# A helical minibinder on a glutaredoxin-like domain protein

The surface that this binder covered on its target, a glutaredoxin-like domain protein, consisted mostly of loops. It took in the amino terminus, an acidic patch beside a tyrosine, and stretches where threonines and glutamines lay among nonpolar side chains. All the structures and binding effects described here were computed, and none was measured.

The target sequence: MAILSDQNRGDVEEVFAEMTDEVTAYVFTDDCEYCEDTVELNEELAELSDLYTLEVHDLDSELAEQYDADRYGSGPVTILTDGELEGVQYFGIPSGQEFGAYVRDIVAVSTGETGLDDDIKAELAEIDEPVNIKVFVTLTCPHCPRAVETAHKFAMENDNITSEMVEAQEYMELSQEFGVQGVPQVNINDHDGEFTGAQPEPQFLEQVKNALN

The starting binder, with two helices: RKLSVQEFYDIFHKILEEIRRRVVDFLREKGLEEKIEEFEEEFNRFMFKLEPYVLELWRLYRQ

Modelled complex:
Amino acid sequence: MAILSDQNRGDVEEVFAEMTDEVTAYVFTDDCEYCEDTVELNEELAELSDLYTLEVHDLDSELAEQYDADRYGSGPVTILTDGELEGVQYFGIPSGQEFGAYVRDIVAVSTGETGLDDDIKAELAEIDEPVNIKVFVTLTCPHCPRAVETAHKFAMENDNITSEMVEAQEYMELSQEFGVQGVPQVNINDHDGEFTGAQPEPQFLEQVKNALN
Amino acid sequence: RKLSVQEFYDIFHKILEEIRRRVVDFLREKGLEEKIEEFEEEFNRFMFKLEPYVLELWRLYRQ
């Protein structure tokens, strides 16, 4: 069955018209509940632009090992790339309230335009050590997409930053380990930084910088 | 026809936001604007606690 309605297809086509360069989604799957739905979602998106390509790989494949994609034990795991970018990642299906953010992330990877203010870009460029950002979400959470998009924008601006959307119900053990009781919850280098709620981009960056100190 | 996962979750989002809106409107009509922030916080916690049940409903539906 088609994942996208005719209206959703039209809306995505308008947004995808802004794409300039090829984007590949690596989708790593196992026998997980949303794995088939995640593949179908991406198959339908790939029909809407020649610039968007889906590659489906097993979670135990050599490519999955290269990205350490099985680190949380199950799929679906999605990595958006332009051929060099590795830090825009999704653990769980990017559906529900996350779908719009997912489509916008694809376009941002394609164009290389995050829309961040120049002073924020300059501060991100000064980060020279590894940063991992987890954004815990649920598919009905109205404020989660903004936090996910901000985290992914940071990963697009600096190769030291890996940003992960983590769908809390699909990854319950991980969510319990991080004490998630509400979303969005953001964790920076595990427990070095933690906050809840969708923070504006300058405040989100300040949290990242504080976690590194 | 069968709902997609996207359509299924969009339905729950719309319902939950309508409930939120109606309660906020009620609080304003009663002159209880100072309670709105507390309600929003409680409602967000309720939404998070509801998510496992939404997942179970999806599982039942897709069977």

Each design was compared with its parent, the best design up to that point. Substitutions were always in the binder, and were carried forward only when the design ranked better.

## The two helices and the leading loop

The first design combined p.Tyr9Phe and p.Leu16Arg in helix 1 with p.Trp58Tyr in helix 2, and it ranked better. Phe9 kept its packing against target Leu139 but gave up contact with Thr140 and a hydrogen bond to Tyr34. Arg16 hydrogen-bonded to target Thr140, which the leucine had only grazed. Tyr58 stayed against target Tyr34 and added a hydrogen bond to Asp37. The credit could not be divided, and all three entered the new parent.

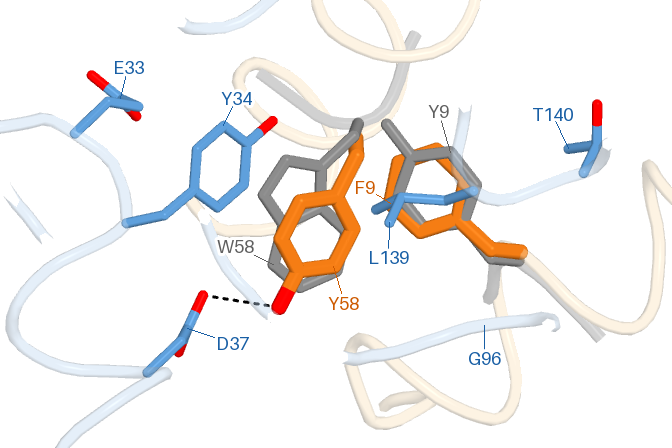
Substitutions p.Tyr9Phe and p.Trp58Tyr, with old side chains gray and new ones orange, near target residues in blue, including Tyr34, Asp37 and Leu139. Only one of the repeated predictions is pictured each time, with dashes for its possible hydrogen bonds; only those that persist from model to model count as bonds in the text.

In the leading loop, p.Lys2His was predicted to be harmless but no help. The histidine rested against target Met1, which the lysine had scarcely reached. Contact with a chain end may be worth little, and the parent stayed.

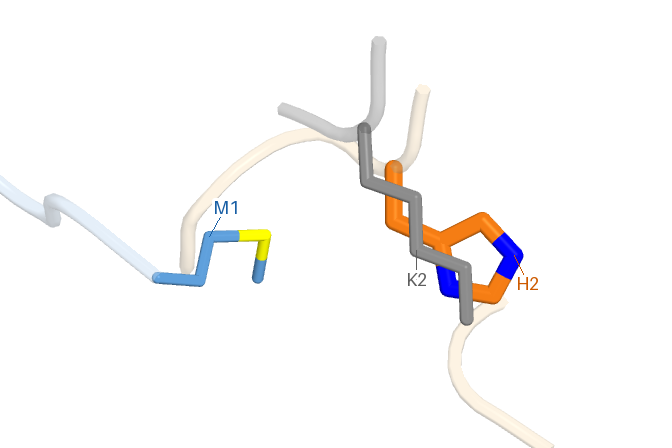
Substitution p.Lys2His beside target Met1.

With p.Val54Ile in helix 2, the modelled interaction got stronger. Neither side chain made lasting contact with the target, but binder Glu51 gained a hydrogen bond to target Thr138. The larger residue may have acted indirectly, by adjusting how the helix sat. Ile54 was carried forward.

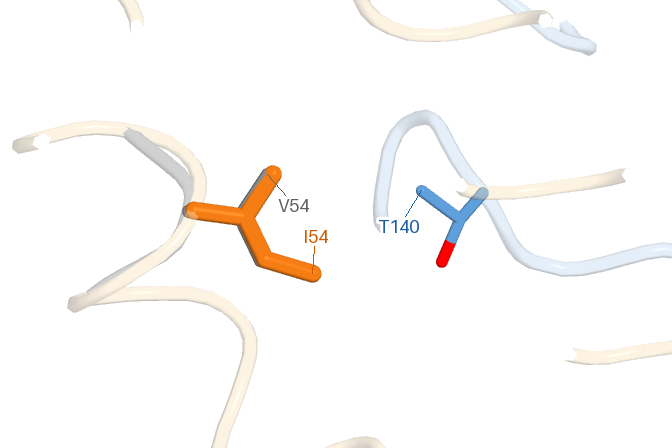
Substitution p.Val54Ile, shown with target Thr140.

## Around the target's threonine loop

Together, p.Phe9Tyr, p.His13Phe and p.Glu51Asp gave a predicted loss. Tyr9 recovered its hydrogen bond to target Tyr34, but Phe13 could not make the histidine's bonds to target Gln97 and the Thr140 backbone. The shorter Asp51 still bonded to target Thr138 and Thr140. Binder Arg16 also shifted its contacts, so no single cause stood out.

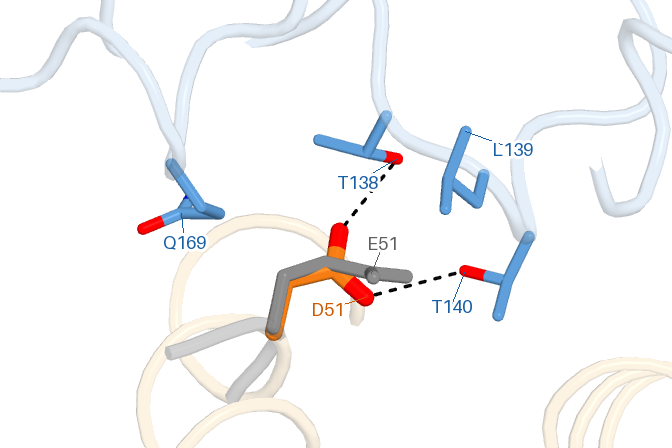
Substitution p.Glu51Asp among target Thr138, Leu139, Thr140 and Gln169.

The design with p.Phe48His, p.Pro52Tyr and p.Arg62His ranked far worse. It could not be placed reliably on the target, leaving only the parent's contacts to consult. There, Phe48 covered target Thr138, Ala168 and the stretch from Val180 to Val183. Pro52 touched target Gln169 and Met172, and Arg62 formed salt bridges with target Glu33 and Asp37. Histidine would plausibly be a poor replacement for either a broad nonpolar ring or a long cation.

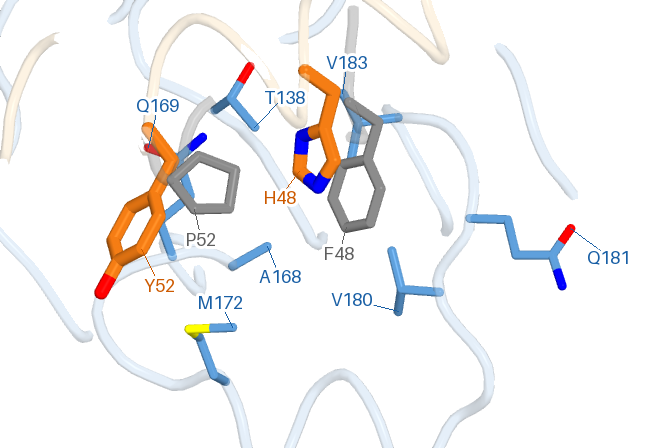
Substitutions p.Phe48His and p.Pro52Tyr near target Thr138, Gln169, Met172 and Val183.

Pairing p.Pro52Phe with p.Leu55His brought a large predicted gain. Phe52 met the same target residues as the proline, Gln169 and Met172. His55 kept the leucine's packing partners, added target Leu139, and hydrogen-bonded to target Tyr34, Glu167 and Gln169. A ring able to pack and bond may suit this partly polar site, and removing a proline may have steadied the helix. Both passed into the new parent.

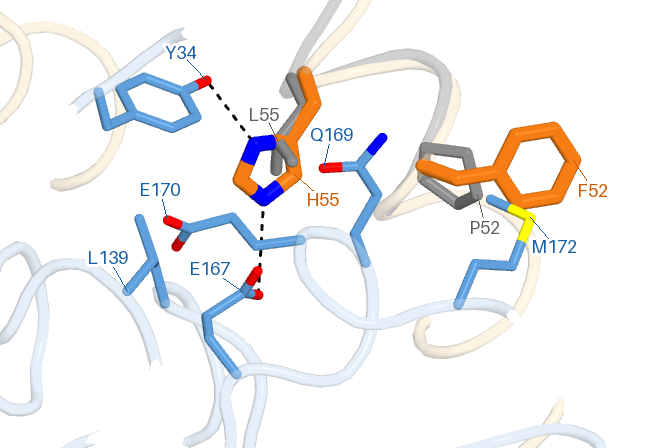
Substitutions p.Leu55His and p.Pro52Phe with target Tyr34, Glu167, Gln169 and Met172.

## The binder's ends and the acidic patch

The combination of p.Ser4Ala, p.Arg45Leu and p.Arg62Leu was predicted to be very harmful, and no trustworthy complex emerged. In the parent, Ser4 hydrogen-bonded to the backbone of target Ile3, Arg45 only brushed target Gln181, and Arg62 paired with target Asp37. Nonpolar side chains could supply neither that hydrogen bond nor the salt bridge, which may explain the result.

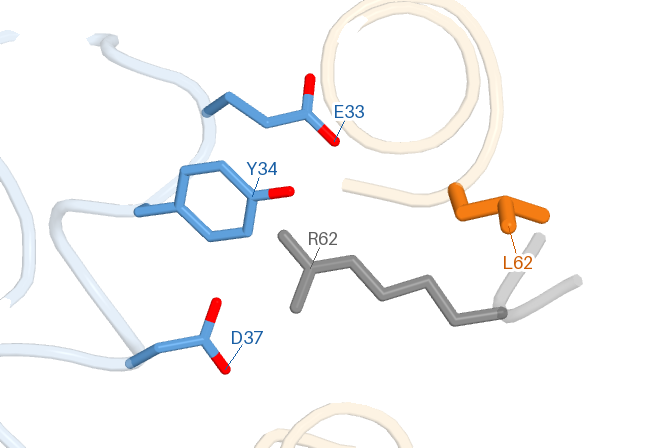
Substitution p.Arg62Leu, laid onto the parent's pose, near target Glu33, Tyr34 and Asp37.

On its own, p.Arg62Lys left the ranking about the same. Lysine kept the bond to the backbone of target Glu33 and the salt bridge to Asp37, and added a salt bridge to Glu33. Either long cation seemed to serve, and the parent kept its arginine.

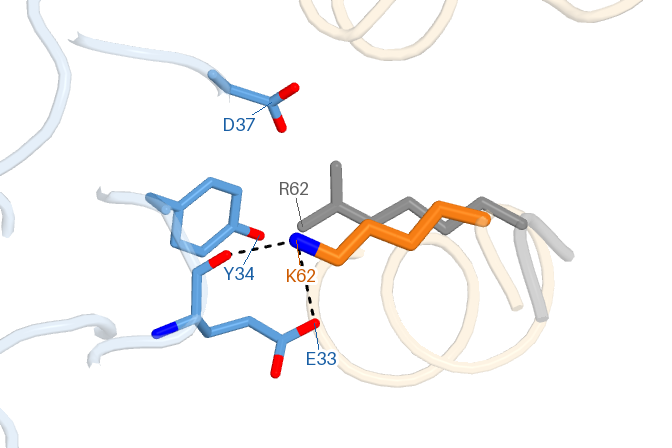
Substitution p.Arg62Lys beside target Glu33, Tyr34 and Asp37.

The modelled interaction got much weaker with p.Ser4Met, p.Val5Ser and p.Phe9Met, and the binder's position became uncertain. Val5 had nestled among target Ile3, Tyr34, Asp37 and Ile93, a setting probably ill suited to a small polar serine. The same design also removed the hydroxyl of binder Ser4 and the ring lying on target Leu139, so the causes could not be separated.

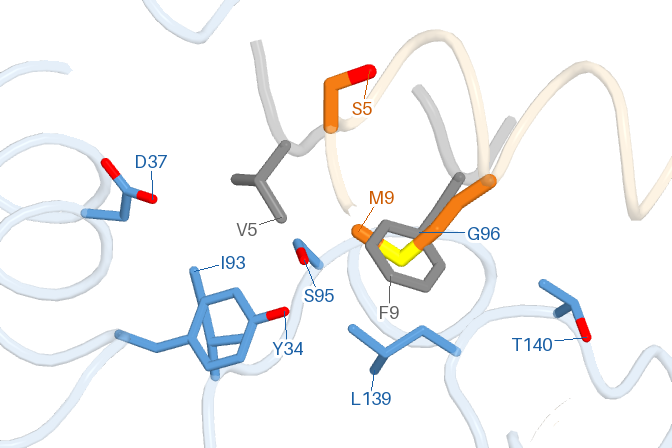
Substitutions p.Phe9Met and p.Val5Ser among target Tyr34, Asp37, Ile93 and Leu139.

## The middle of the interface

Next came p.Glu17Asp, a large predicted loss from removing one methylene group. Glu17 had lain against target Pro142, and the variant gave no dependable arrangement to inspect. Shorter reach or aspartate's lower helix propensity might have contributed, but the contacts did not explain so large an effect.

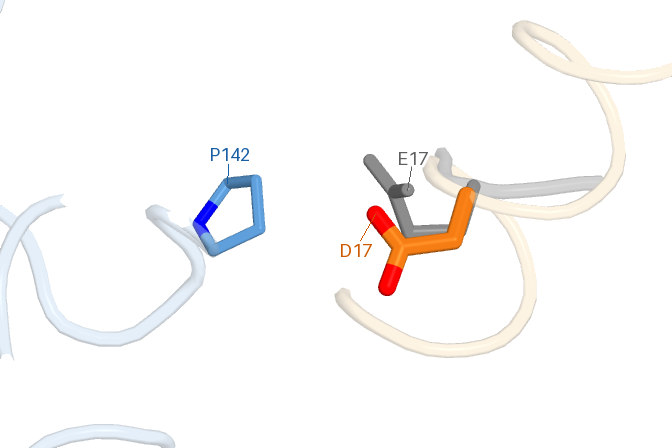
Substitution p.Glu17Asp, laid onto the parent's pose, beside target Pro142.

A design carrying p.His13Leu and p.Phe52Asp ranked worse. Leu13 still touched target Gln97 and Thr140, but lost the hydrogen bonds to them and the contact with Pro142. Asp52 hardly reached target Gln169 and Met172, where the phenylalanine had packed. Either change could have mattered.

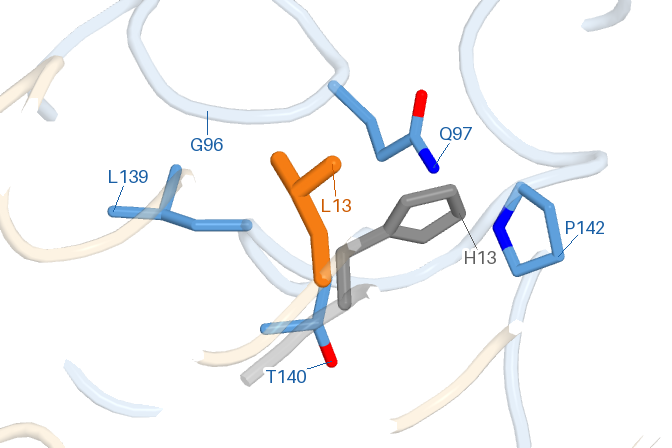
Substitution p.His13Leu near target Gly96, Gln97, Thr140 and Pro142.

Combining p.Phe12Tyr with p.Glu51Gln was predicted to be very harmful. Tyr12 made fuller contact with target Thr140. Gln51 kept a hydrogen bond to that threonine but lost the glutamate's bonds to the backbone of target Leu139 and Thr140. This loop may prefer a carboxylate, despite target Glu167 nearby, although the tyrosine could also have been responsible.

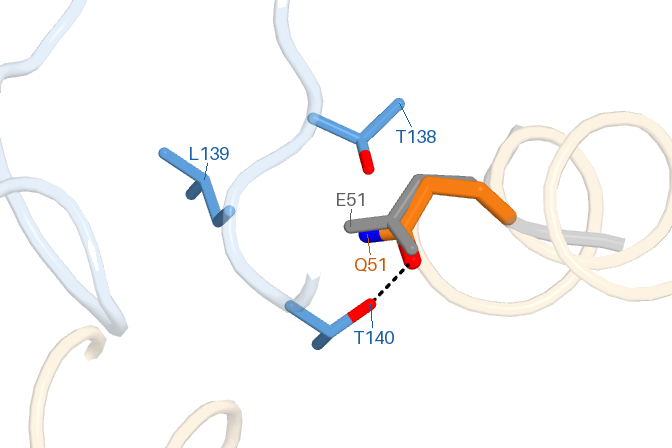
Substitution p.Glu51Gln against target Thr138, Leu139 and Thr140.

## The target's amino terminus and neighbouring loops

Tested alone, p.Ser4Ala ranked far worse. Alanine still touched target Ile3 but lost the hydrogen bond to its backbone, and binder Val5 lost contact with Ile3. The serine hydroxyl probably held this end of the binder in place. Its removal might have been enough to account for the earlier predicted loss involving Ala4.

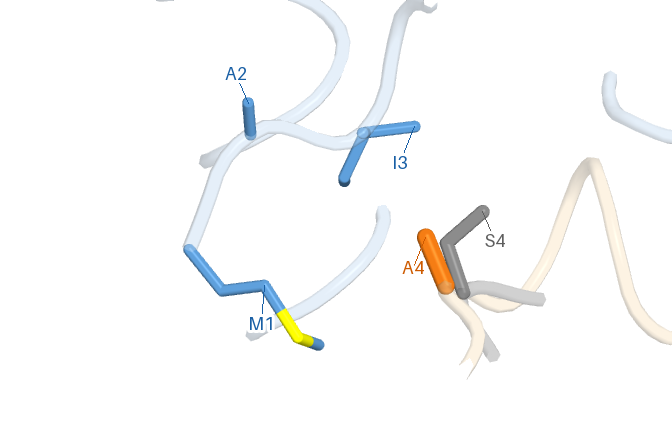
Substitution p.Ser4Ala beside target Met1, Ala2 and Ile3.

With p.Phe12Met, p.Glu51Asp and p.His55Phe, the modelled interaction was essentially unchanged. Met12, like the phenylalanine, only skimmed target Thr140. Asp51 lacked the glutamate's backbone bonds but bonded to target Thr138 and Thr140. Phe55 exchanged the histidine's hydrogen bonds for wider packing that reached target Glu167 and Glu170. These trades may have balanced, and the parent was retained.

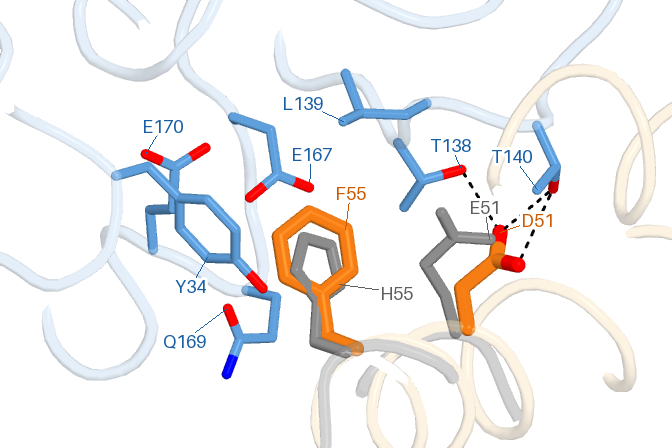
Substitutions p.His55Phe and p.Glu51Asp with target Tyr34, Thr138, Thr140 and Glu167.

A large predicted loss followed p.Gln6Asn and p.Tyr58Leu, and the model found no convincing placement. Gln6 had hydrogen-bonded to target Ser95 and the Gly96 backbone while touching Phe99, and Tyr58 had leaned on target Tyr34. Asparagine may have been too short, or leucine a poor substitute for the ring.

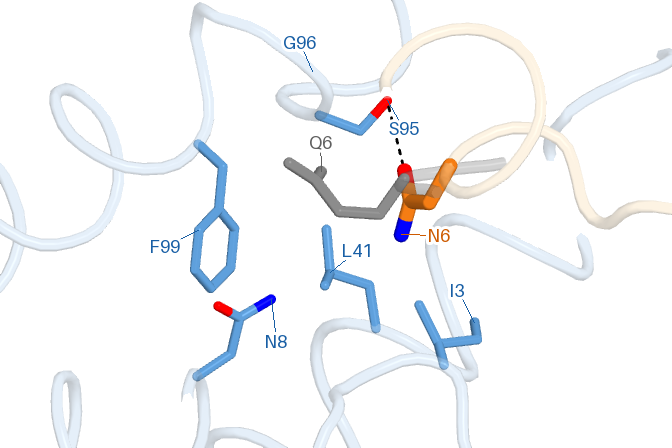
Substitution p.Gln6Asn near target Ser95, Gly96 and Phe99.

The pair p.His13Phe and p.Phe52Gln ranked about level with the parent and was not kept. Phe13 made no hydrogen bonds but preserved the packing against target Gln97, Thr140 and Pro142. Gln52 retained target Met172 while losing Gln169. Compared with the earlier leucine and aspartate, this suggested value in a ring at binder position 13, in some packing from position 52, or in both.

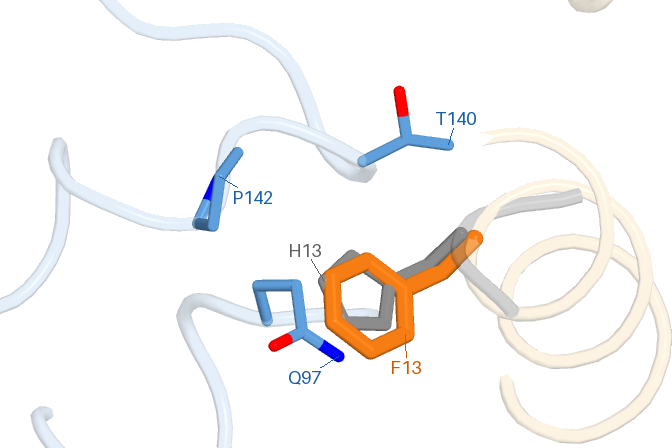
Substitution p.His13Phe among target Gln97, Thr140 and Pro142.

Under p.Gln6Thr and p.Arg62Lys, the modelled interaction got weaker. Thr6 still bonded to target Ser95 and touched Phe99 but no longer reached Gly96, while Lys62 preserved the arginine's contacts. Since the lysine alone had been predicted to be harmless, the shorter side chain at position 6 was the likelier cause.

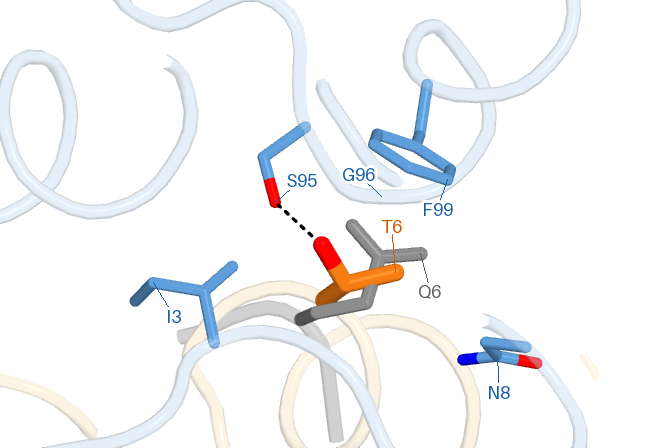
Substitution p.Gln6Thr near target Ser95, Gly96 and Phe99.

## The whole interface

The best design carried p.Tyr9Phe, p.Leu16Arg, p.Pro52Phe, p.Val54Ile, p.Leu55His and p.Trp58Tyr. It ranked far better than the start, and its interface was predicted with confidence.

Its sequence: RKLSVQEFFDIFHKIREEIRRRVVDFLREKGLEEKIEEFEEEFNRFMFKLEFYIHELYRLYRQ

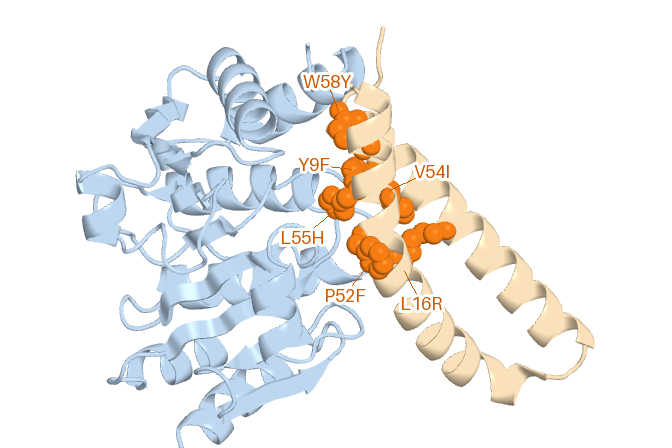
The final complex, with the target pale blue, the binder pale orange and side chains differing from the start as orange spheres.

At the binder's amino end, the predictions favored Ser4 for bonding to the target backbone and a long, polar Gln6 for reaching target Gly96. Between them sat the nonpolar Val5, whose contact with target Ile3 disappeared in several designs that ranked worse. Further along helix 1, they favored Glu17 and, on evidence from combined substitutions, Phe9, a ring at position 13 and a hydrogen-bonding Arg16.

On helix 2, where most evidence also came from combinations, the predictions favored Phe48 for broad packing, an acid at position 51 facing the target's threonines, and Phe or Gln at 52 against target Met172. They also favored Ile54 away from direct contact, rings at 55 and 58 beside target Tyr34, and Arg or Lys at 62 for the acidic patch.

The binder residues they most clearly disfavored were Ala4 and Asp17, each tested alone. Shortening Gln6 and neutralizing Glu51 looked risky too, so even conservative substitutions could carry a large predicted cost against this surface.